Client: The target is a bacterial polymerase beta nucleotidyltransferase domain-containing protein.

Target sequence: MIGEEEREALKSYFKNRKEIAFAFLFGSQAKGEATKLSDVDLAVYFYPEKRRPIEYEEKKFYAVEEEIWSELEKLLNKEVELLVLNRIPASIAASAIRGIPLVIKDWGLYIDFMEAITDEAEDFMEFIVKDYKERIELEKRS

Starting minibinder: DDDDDDDDFDDEDEEAAIIFIPFFVEIFFNPIEFALENPDDDDDNDDIVEIIISKLMDRGFKISRKFGGKTSIFTDLFYEFFFFFILKR

Here is the predicted structure of the unmutated complex.
């Protein structure tokens, strides 16, 4: 499980990457359920070329993705799963942004993103219910 | 007769409201907490927080209308979460 030093290193890394508008830690690390074998799940939103909250262009990749992924794995000395919020389904994006915010540099983009996700999430009520029930199970163990 | 159908709808509508409210509140409150804990640029963090809260309340009203008269608890829970969050700050 990554600790406070590693979280601060992540925040500093993302703050210095000008291509990234906001970033989150999610998954088992954000829930406090990580083991030694757990990946580090990180989600990033790149500044888009056009100001749109979600890009549905499946072929749109950002040139720096592999570089950032490699640098994150070096920074954490762990396997990293890097999720690019610009091009993923809203249900997966909603799960990521329920995690821990690491940076939010552009509030306008983030608010537009939240609205797009919640609009789509109402159509997929089933996924939201599933996520909520999983969190209730964690509270019962506490 | 109608009570049996209403009982089934009441349970599903109430369970949906109990599930949706924490989900939307959590999504909107995370960035609010981040803004309040990191007042970097004085670029209207208060305005940003007000905008996010207004959008969350609008979403709550939209969902409450969509699920109608079985989810009046939905509006009450939204107000409880909003005021609880504000009072904690």
């Amino acid at each position: 499980m990554i600790g406070e030093e590693e979280r601060e290193a992540l925040k500093s890394y993302f703050k210095n990457r000008k291509e990234i508008a906001f970033a989150f830690l999610f998954g088992s690390q954000a829930k406090g359920e990580a083991t030694k074998l757990s990946d580090v799940d990180l989600a990033v939103y790149f500044y888009p070329e056009k100001r749109r909250p979600i890009e549905y262009e499946e072929k749109k990749f950002y040139a720096v993705e592999e570089e950032i992924w490699s640098e994150l794995e070096k920074l954490l000395n762990k396997e990293v799963e890097l999720l690019v919020l610009n091009r993923i389904p809203a249900s997966i994006a909603a799960s990521a942004i329920r995690g821990i915010p690491l940076v939010i540099k552009d509030w306008g983009l983030y608010i537009d993103f939240m609205e797009a996700i919640t609009d789509e999430a109402e159509d997929f009520m089933e996924f939201i219910v599933k996520d909520y029930k999983e969190r209730i199970e964690l509270e019962k163990r506490s | 007769d109608d009570d049996d159908d209403d009982d089934d709808f009441d349970d599903e509508d109430e369970e949906a409201a109990i599930i949706f409210i924490p989900f939307f509140v959590e999504i909107f409150f995370n960035p609010i907490e981040f803004a309040l804990e990191n007042p970097d640029d004085d670029d209207d963090n208060d305005d940003i927080v007000e905008i996010i809260i207004s959008k969350l309340m609008d979403r709550g009203f939209k969902i409450s209308r969509k699920f109608g008269g079985k989810t009046s608890i939905f509006t009450d829970l939204f107000y409880e979460f909003f005021f609880f969050f504000i009072l904690k700050r």

Consultant: All structures and binding effects here are computed predictions that only experiments could confirm.

Client: Is binding better after I52S, in the binder's second helix, or not?

Consultant: The starting design has no reliable pose, so I52 has no assignable contacts. Predicted binding is worse. The mutant is equally hard to place, leaving the loss unexplained. The start remains the parent, meaning the best design so far.

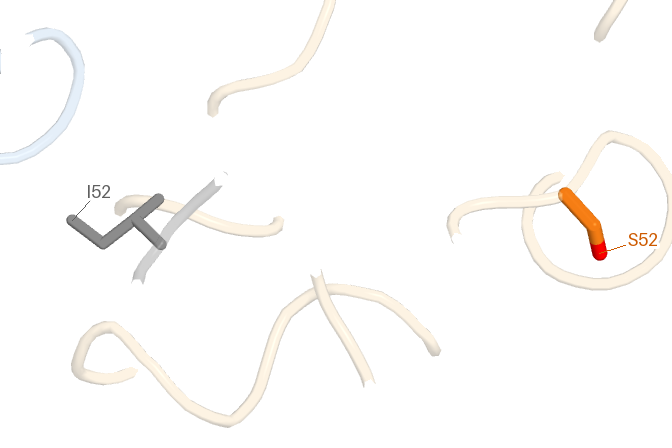
I52S, with the old binder laid onto the new pose, the old side chain gray and the new orange; target residues, otherwise blue, are too distant to appear. Throughout, dashed lines are the polar contacts of just the one model drawn; the discussion ignores those that don't recur across predictions.

Client: Does N30D+A35V, in the first helix, make a better or a worse binder?

Consultant: Again there are no trustworthy contacts to begin with, and the prediction is a worse binder. No dependable pose emerges to show whether the acid or the larger side chain is responsible.

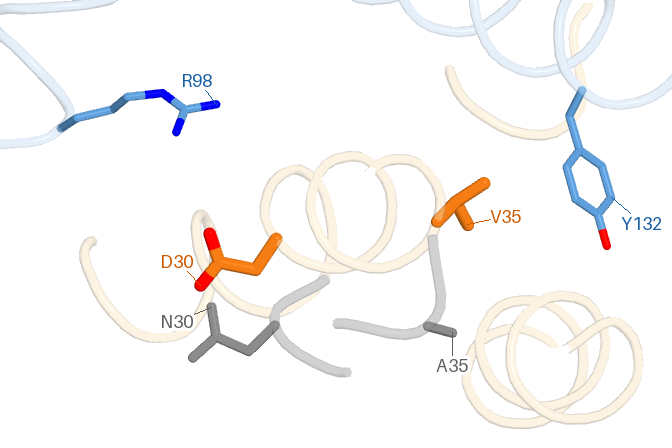
N30D+A35V with target R98 and Y132, the old binder laid onto the new pose.

Client: Would R59K, in the second helix of this still unplaced parent, bind weaker or stronger?

Consultant: Stronger, by prediction, and it becomes the parent. K59 packs against and hydrogen-bonds to target T118, and forms salt bridges with D119 and E122. Arginine is also positive, so lysine's smaller tip may simply fit this acidic patch better.

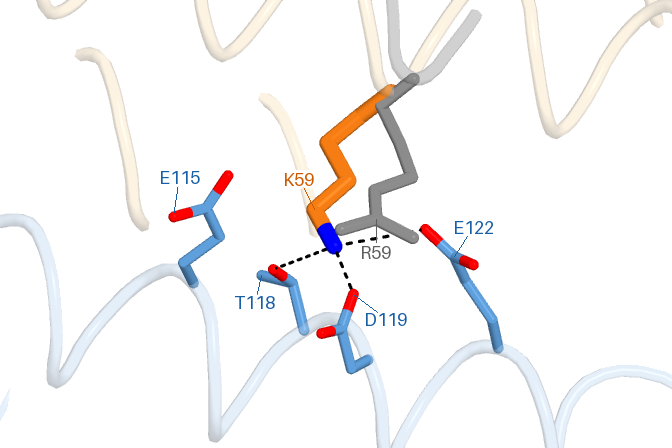
R59K with target E115, T118, D119 and E122.

Client: In the first helix, A17 has no steady partner and F20 rests on target M125. Is binding better after A17V+F20H?

Consultant: No, it is predicted to be far worse, with no convincing pose. Polar histidine may suit methionine poorly, though valine could also contribute.

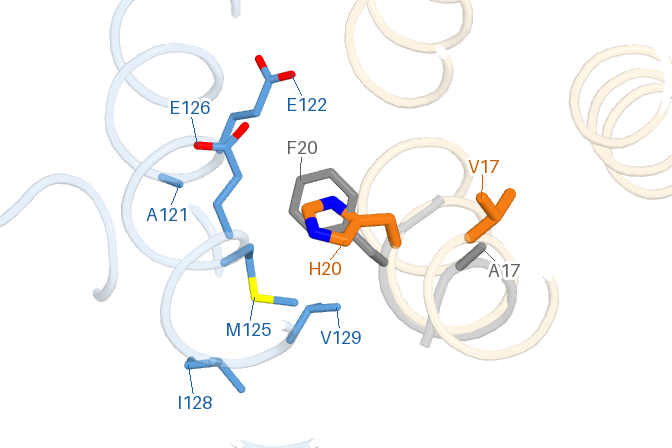
A17V+F20H with target A121, M125, I128 and V129.

Client: Binder P39 lies in a loop without lasting target contact. Does P39V make a better or a worse binder?

Consultant: A worse one, as modelled, and its placement becomes uncertain. Contacts don't explain this; proline perhaps helps shape the loop.

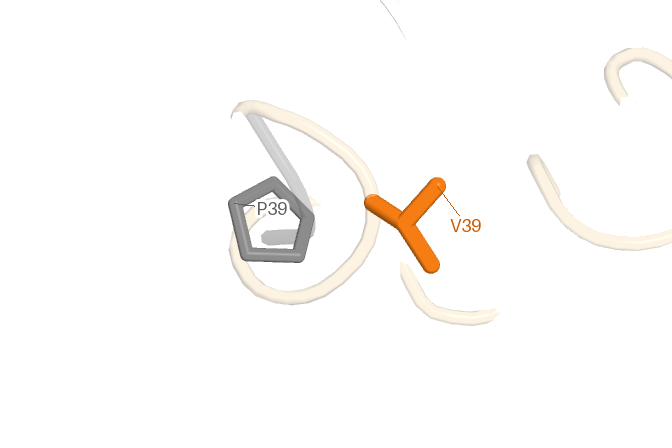
P39V, with no target residue near enough to draw.

Client: Along the first helix, A16 touches target V129, F23 meets A94, R98 and A121, and F28 meets M114 and T118. Would A16M+F23E+F28N bind weaker or stronger?

Consultant: Weaker, the predictions say, without a settled pose. Trading aromatic rings for polar groups plausibly costs packing, but no single change can be blamed.

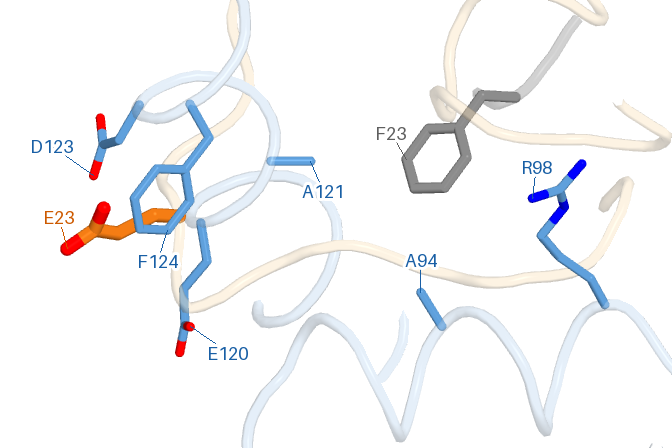
F23E, laid onto the parent's pose, with target A94, R98, E120 and A121.

Client: Binder F20 touches target M125, while K55, in the second helix, lies against target I111 and pairs with E115. Is binding better after F20Y+K55V?

Consultant: No, it is expected to be worse, and the pose is unreliable. Valine cannot keep the salt bridge, and tyrosine brings a hydroxyl to a nonpolar contact. Either could matter.

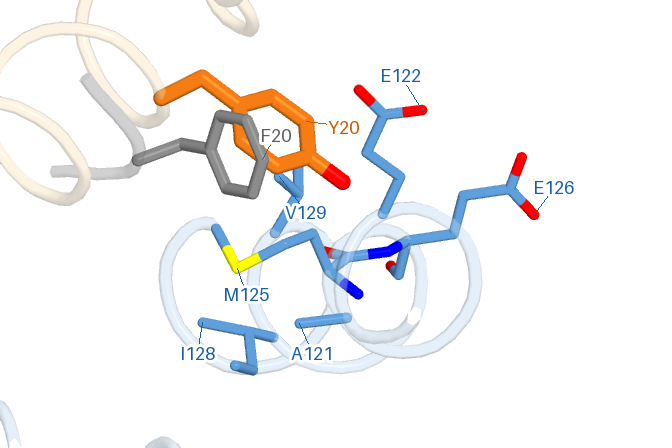
F20Y with target A121, M125, I128 and V129.

Client: In the first helix, D8 has no regular contact and P31 sits against target W107 and Y110. Does D8N+P31A make a better or a worse binder?

Consultant: A better binder, as computed, and the new parent. N8 remains unengaged, while A31 packs on target M114. Binder I27 also reaches target A94, and binder K66 pairs with target E122. Removing proline may let the helix seat better, though the lost charge at position 8 could help too.

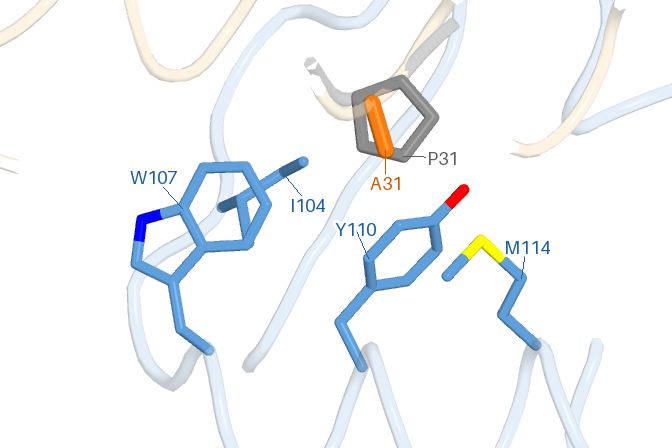
P31A with target I104, W107, Y110 and M114.

Client: Binder N30 hydrogen-bonds to the target backbone at I97 and G99 and touches P101. Binder K59 holds target T118, D119 and E122. Would N30D+K59D bind weaker or stronger?

Consultant: Far weaker, by prediction, with no credible pose. D59 would face acidic residues, so repulsion is a likely cause, although N30D may also disturb the backbone bonds.

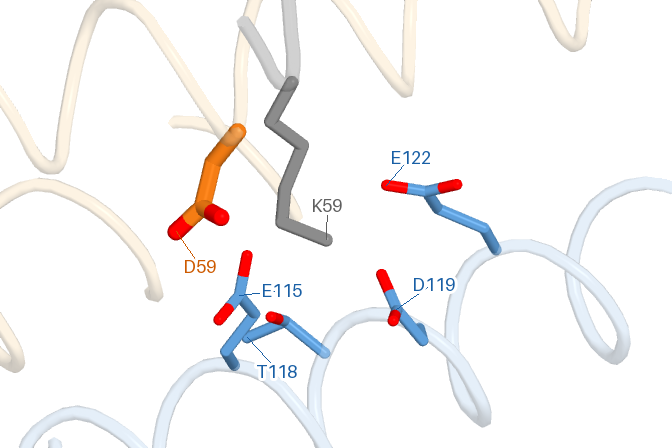
K59D, laid onto the parent's pose, with target E115, T118, D119 and E122.

Client: Binder F23 now lies on target A94 and R98. Is binding better after F23R?

Consultant: Not better; predicted binding is about unchanged, so the parent stays. R23 touches target I128 and R98, despite the latter's like charge. Binder I19 gains target V129 and Y132, and binder I27 gains F124. However, binder F24 loses its packing on target E122, K59 its salt bridge there, and binder D13 its bridge to target K133. These shifts may cancel.

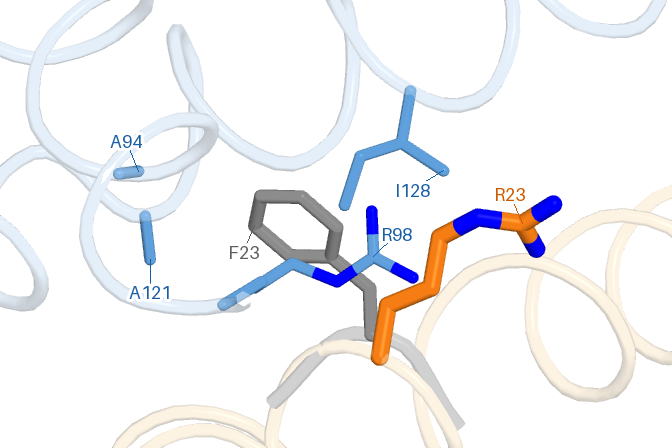
F23R with target A94, R98, A121 and I128.

Client: E12, in the first helix, touches target Y132 and I136, K59 occupies the acidic patch, and binder loop residue F67 covers target M125, E126 and V129. Does E12F+K59I+F67W make a better or a worse binder?

Consultant: A far worse one in the predictions, lacking a clear pose. Isoleucine cannot supply lysine's salt bridges, a plausible cause, but the larger rings might also fit badly.

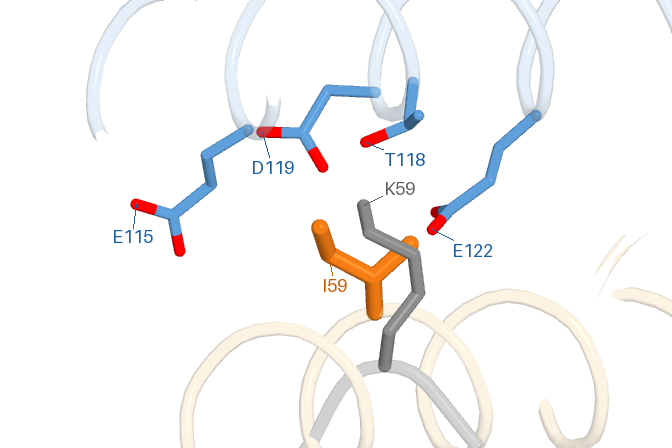
K59I, laid onto the parent's pose, with target E115, T118, D119 and E122.

Client: Binder F20 now contacts target M125 and I128. Would F20H alone bind weaker than the parent, or stronger?

Consultant: Far weaker, as modelled. H20 keeps M125 but loses I128, while binder F23 picks up target A121. That modest shift hardly explains so large a drop; burying a polar ring against nonpolar residues is probably costly.

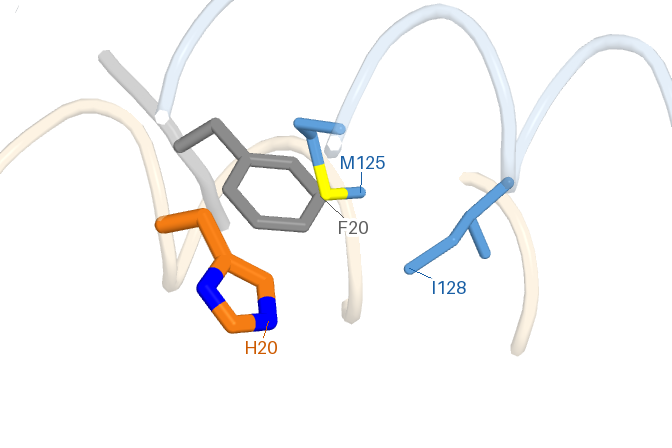
F20H with target M125 and I128.

Client: K62, in the second helix, forms a salt bridge with target D119. Is binding better after K62R?

Consultant: No, it is computed to be about the same, and the parent keeps lysine. R62 bridges to target D119 and E122, while binder D13 loses target K133. Either positive side chain seems adequate.

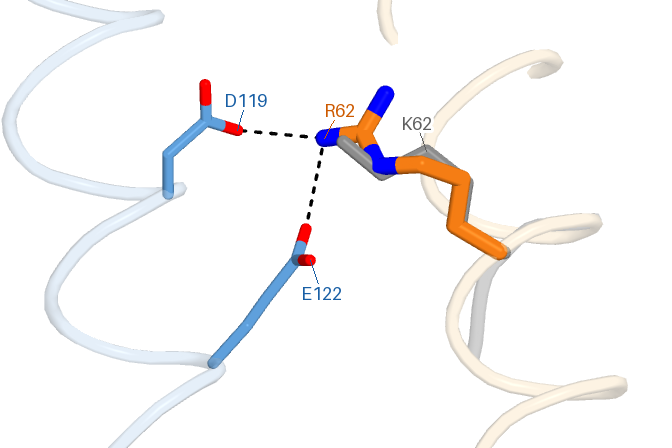
K62R with target D119 and E122.

Client: In the first helix, I27 nestles among target A94, I97, R98, M114 and T118, and binder F28 shares M114 and T118. Does I27V+F28M make a better or a worse binder?

Consultant: A far worse binder is predicted, with no dependable placement. Shorter valine may leave a gap, and flexible methionine may replace the ring poorly; their effects cannot be separated.

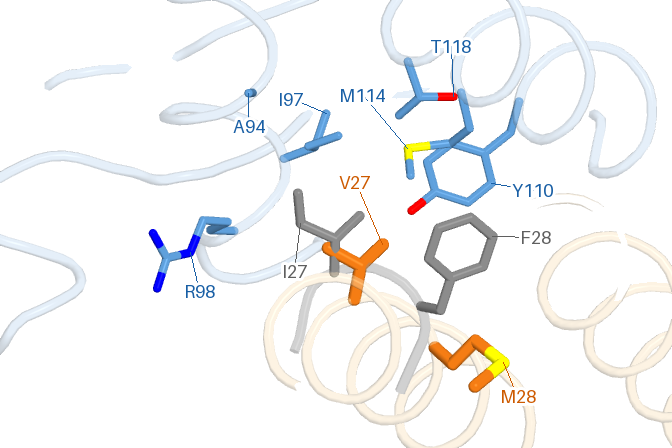
I27V+F28M with target A94, I97, R98, M114 and T118.

Client: On that helix, binder F24 touches target T118, A121, E122 and M125. Binder F28 meets target M114 and T118, and binder N30 meets target I97, G99 and P101. Would F24I+F28H+N30E bind weaker or stronger?

Consultant: Far stronger, by prediction, making it the parent. I24 keeps target T118 and A121. H28 retains the ring's packing and adds a hydrogen bond to target E115. E30 exchanges the old contacts for a salt bridge with target R98.

Elsewhere, binder F9 gains target Y132 and I136, and F20 gains target A121, while binder D13, I27 and F34 lose target K133, A94 and V103, respectively. Less bulk at 24 and matched polar partners may reseat the helix, but the credit belongs to the combination.

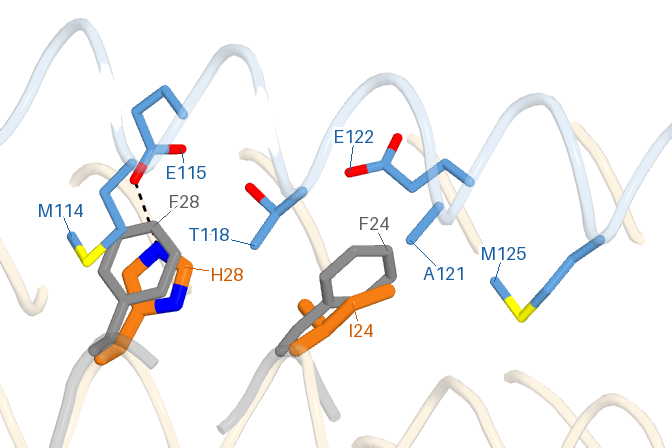
F24I+F28H with target M114, E115, T118 and A121.

Client: Binder A17 still lacks a steady partner, and F20 now lies against target A121, F124 and M125. Is binding better after A17V+F20H on this parent?

Consultant: No, the prediction is far worse, and the pose becomes uncertain. Together with F20H alone, this suggests that the patch needs a nonpolar partner.

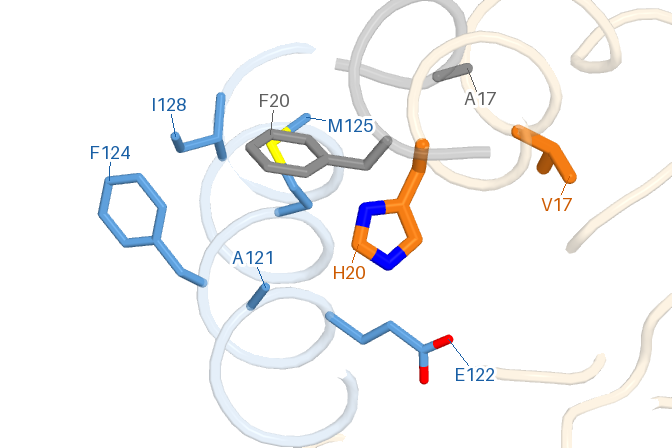
A17V+F20H with target A121, F124, M125 and I128.

Client: Which design is best overall?

Consultant: The one carrying D8N+F24I+F28H+N30E+P31A+R59K. It has a confidently modelled interface and is predicted to bind far better than the start.

Final sequence: DDDDDDDNFDDEDEEAAIIFIPFIVEIHFEAIEFALENPDDDDDNDDIVEIIISKLMDKGFKISRKFGGKTSIFTDLFYEFFFFFILKR

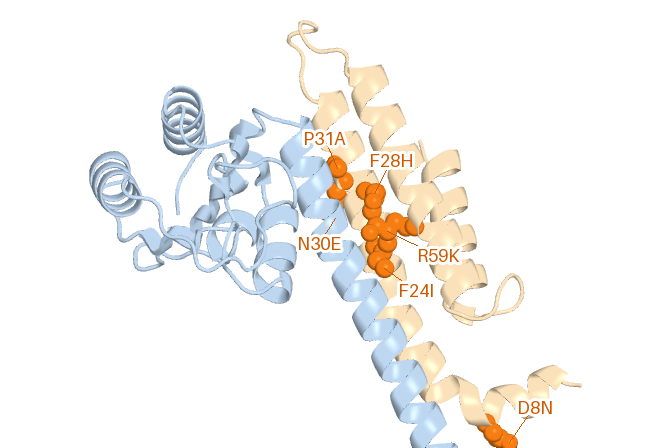
The final complex, with the target pale blue, the binder pale orange and side chains differing from the start as orange spheres.

Client: What does this target want from a binder?

Consultant: The predictions favor a nonpolar first-helix face against the target's helices: F20 on target A121, F124 and M125, I24 on target T118 and A121, and I27 on target I97, R98 and M114. Small A31 fits beside target Y110 and M114, and binder F9, F34 and F67 extend the packing.

Around that face, they favor complementary polar groups: binder K59 at target E115, D119 and E122, H28 at target E115, and E30 at target R98. Binder positions 23 and 62 tolerate arginine, whereas 59 prefers lysine.

They disfavor histidine at binder position 20 and valine in place of loop P39. Removing the positive charge at 59, shortening I27 or putting aspartate at 30 also looks risky, though those changes appear only in combinations.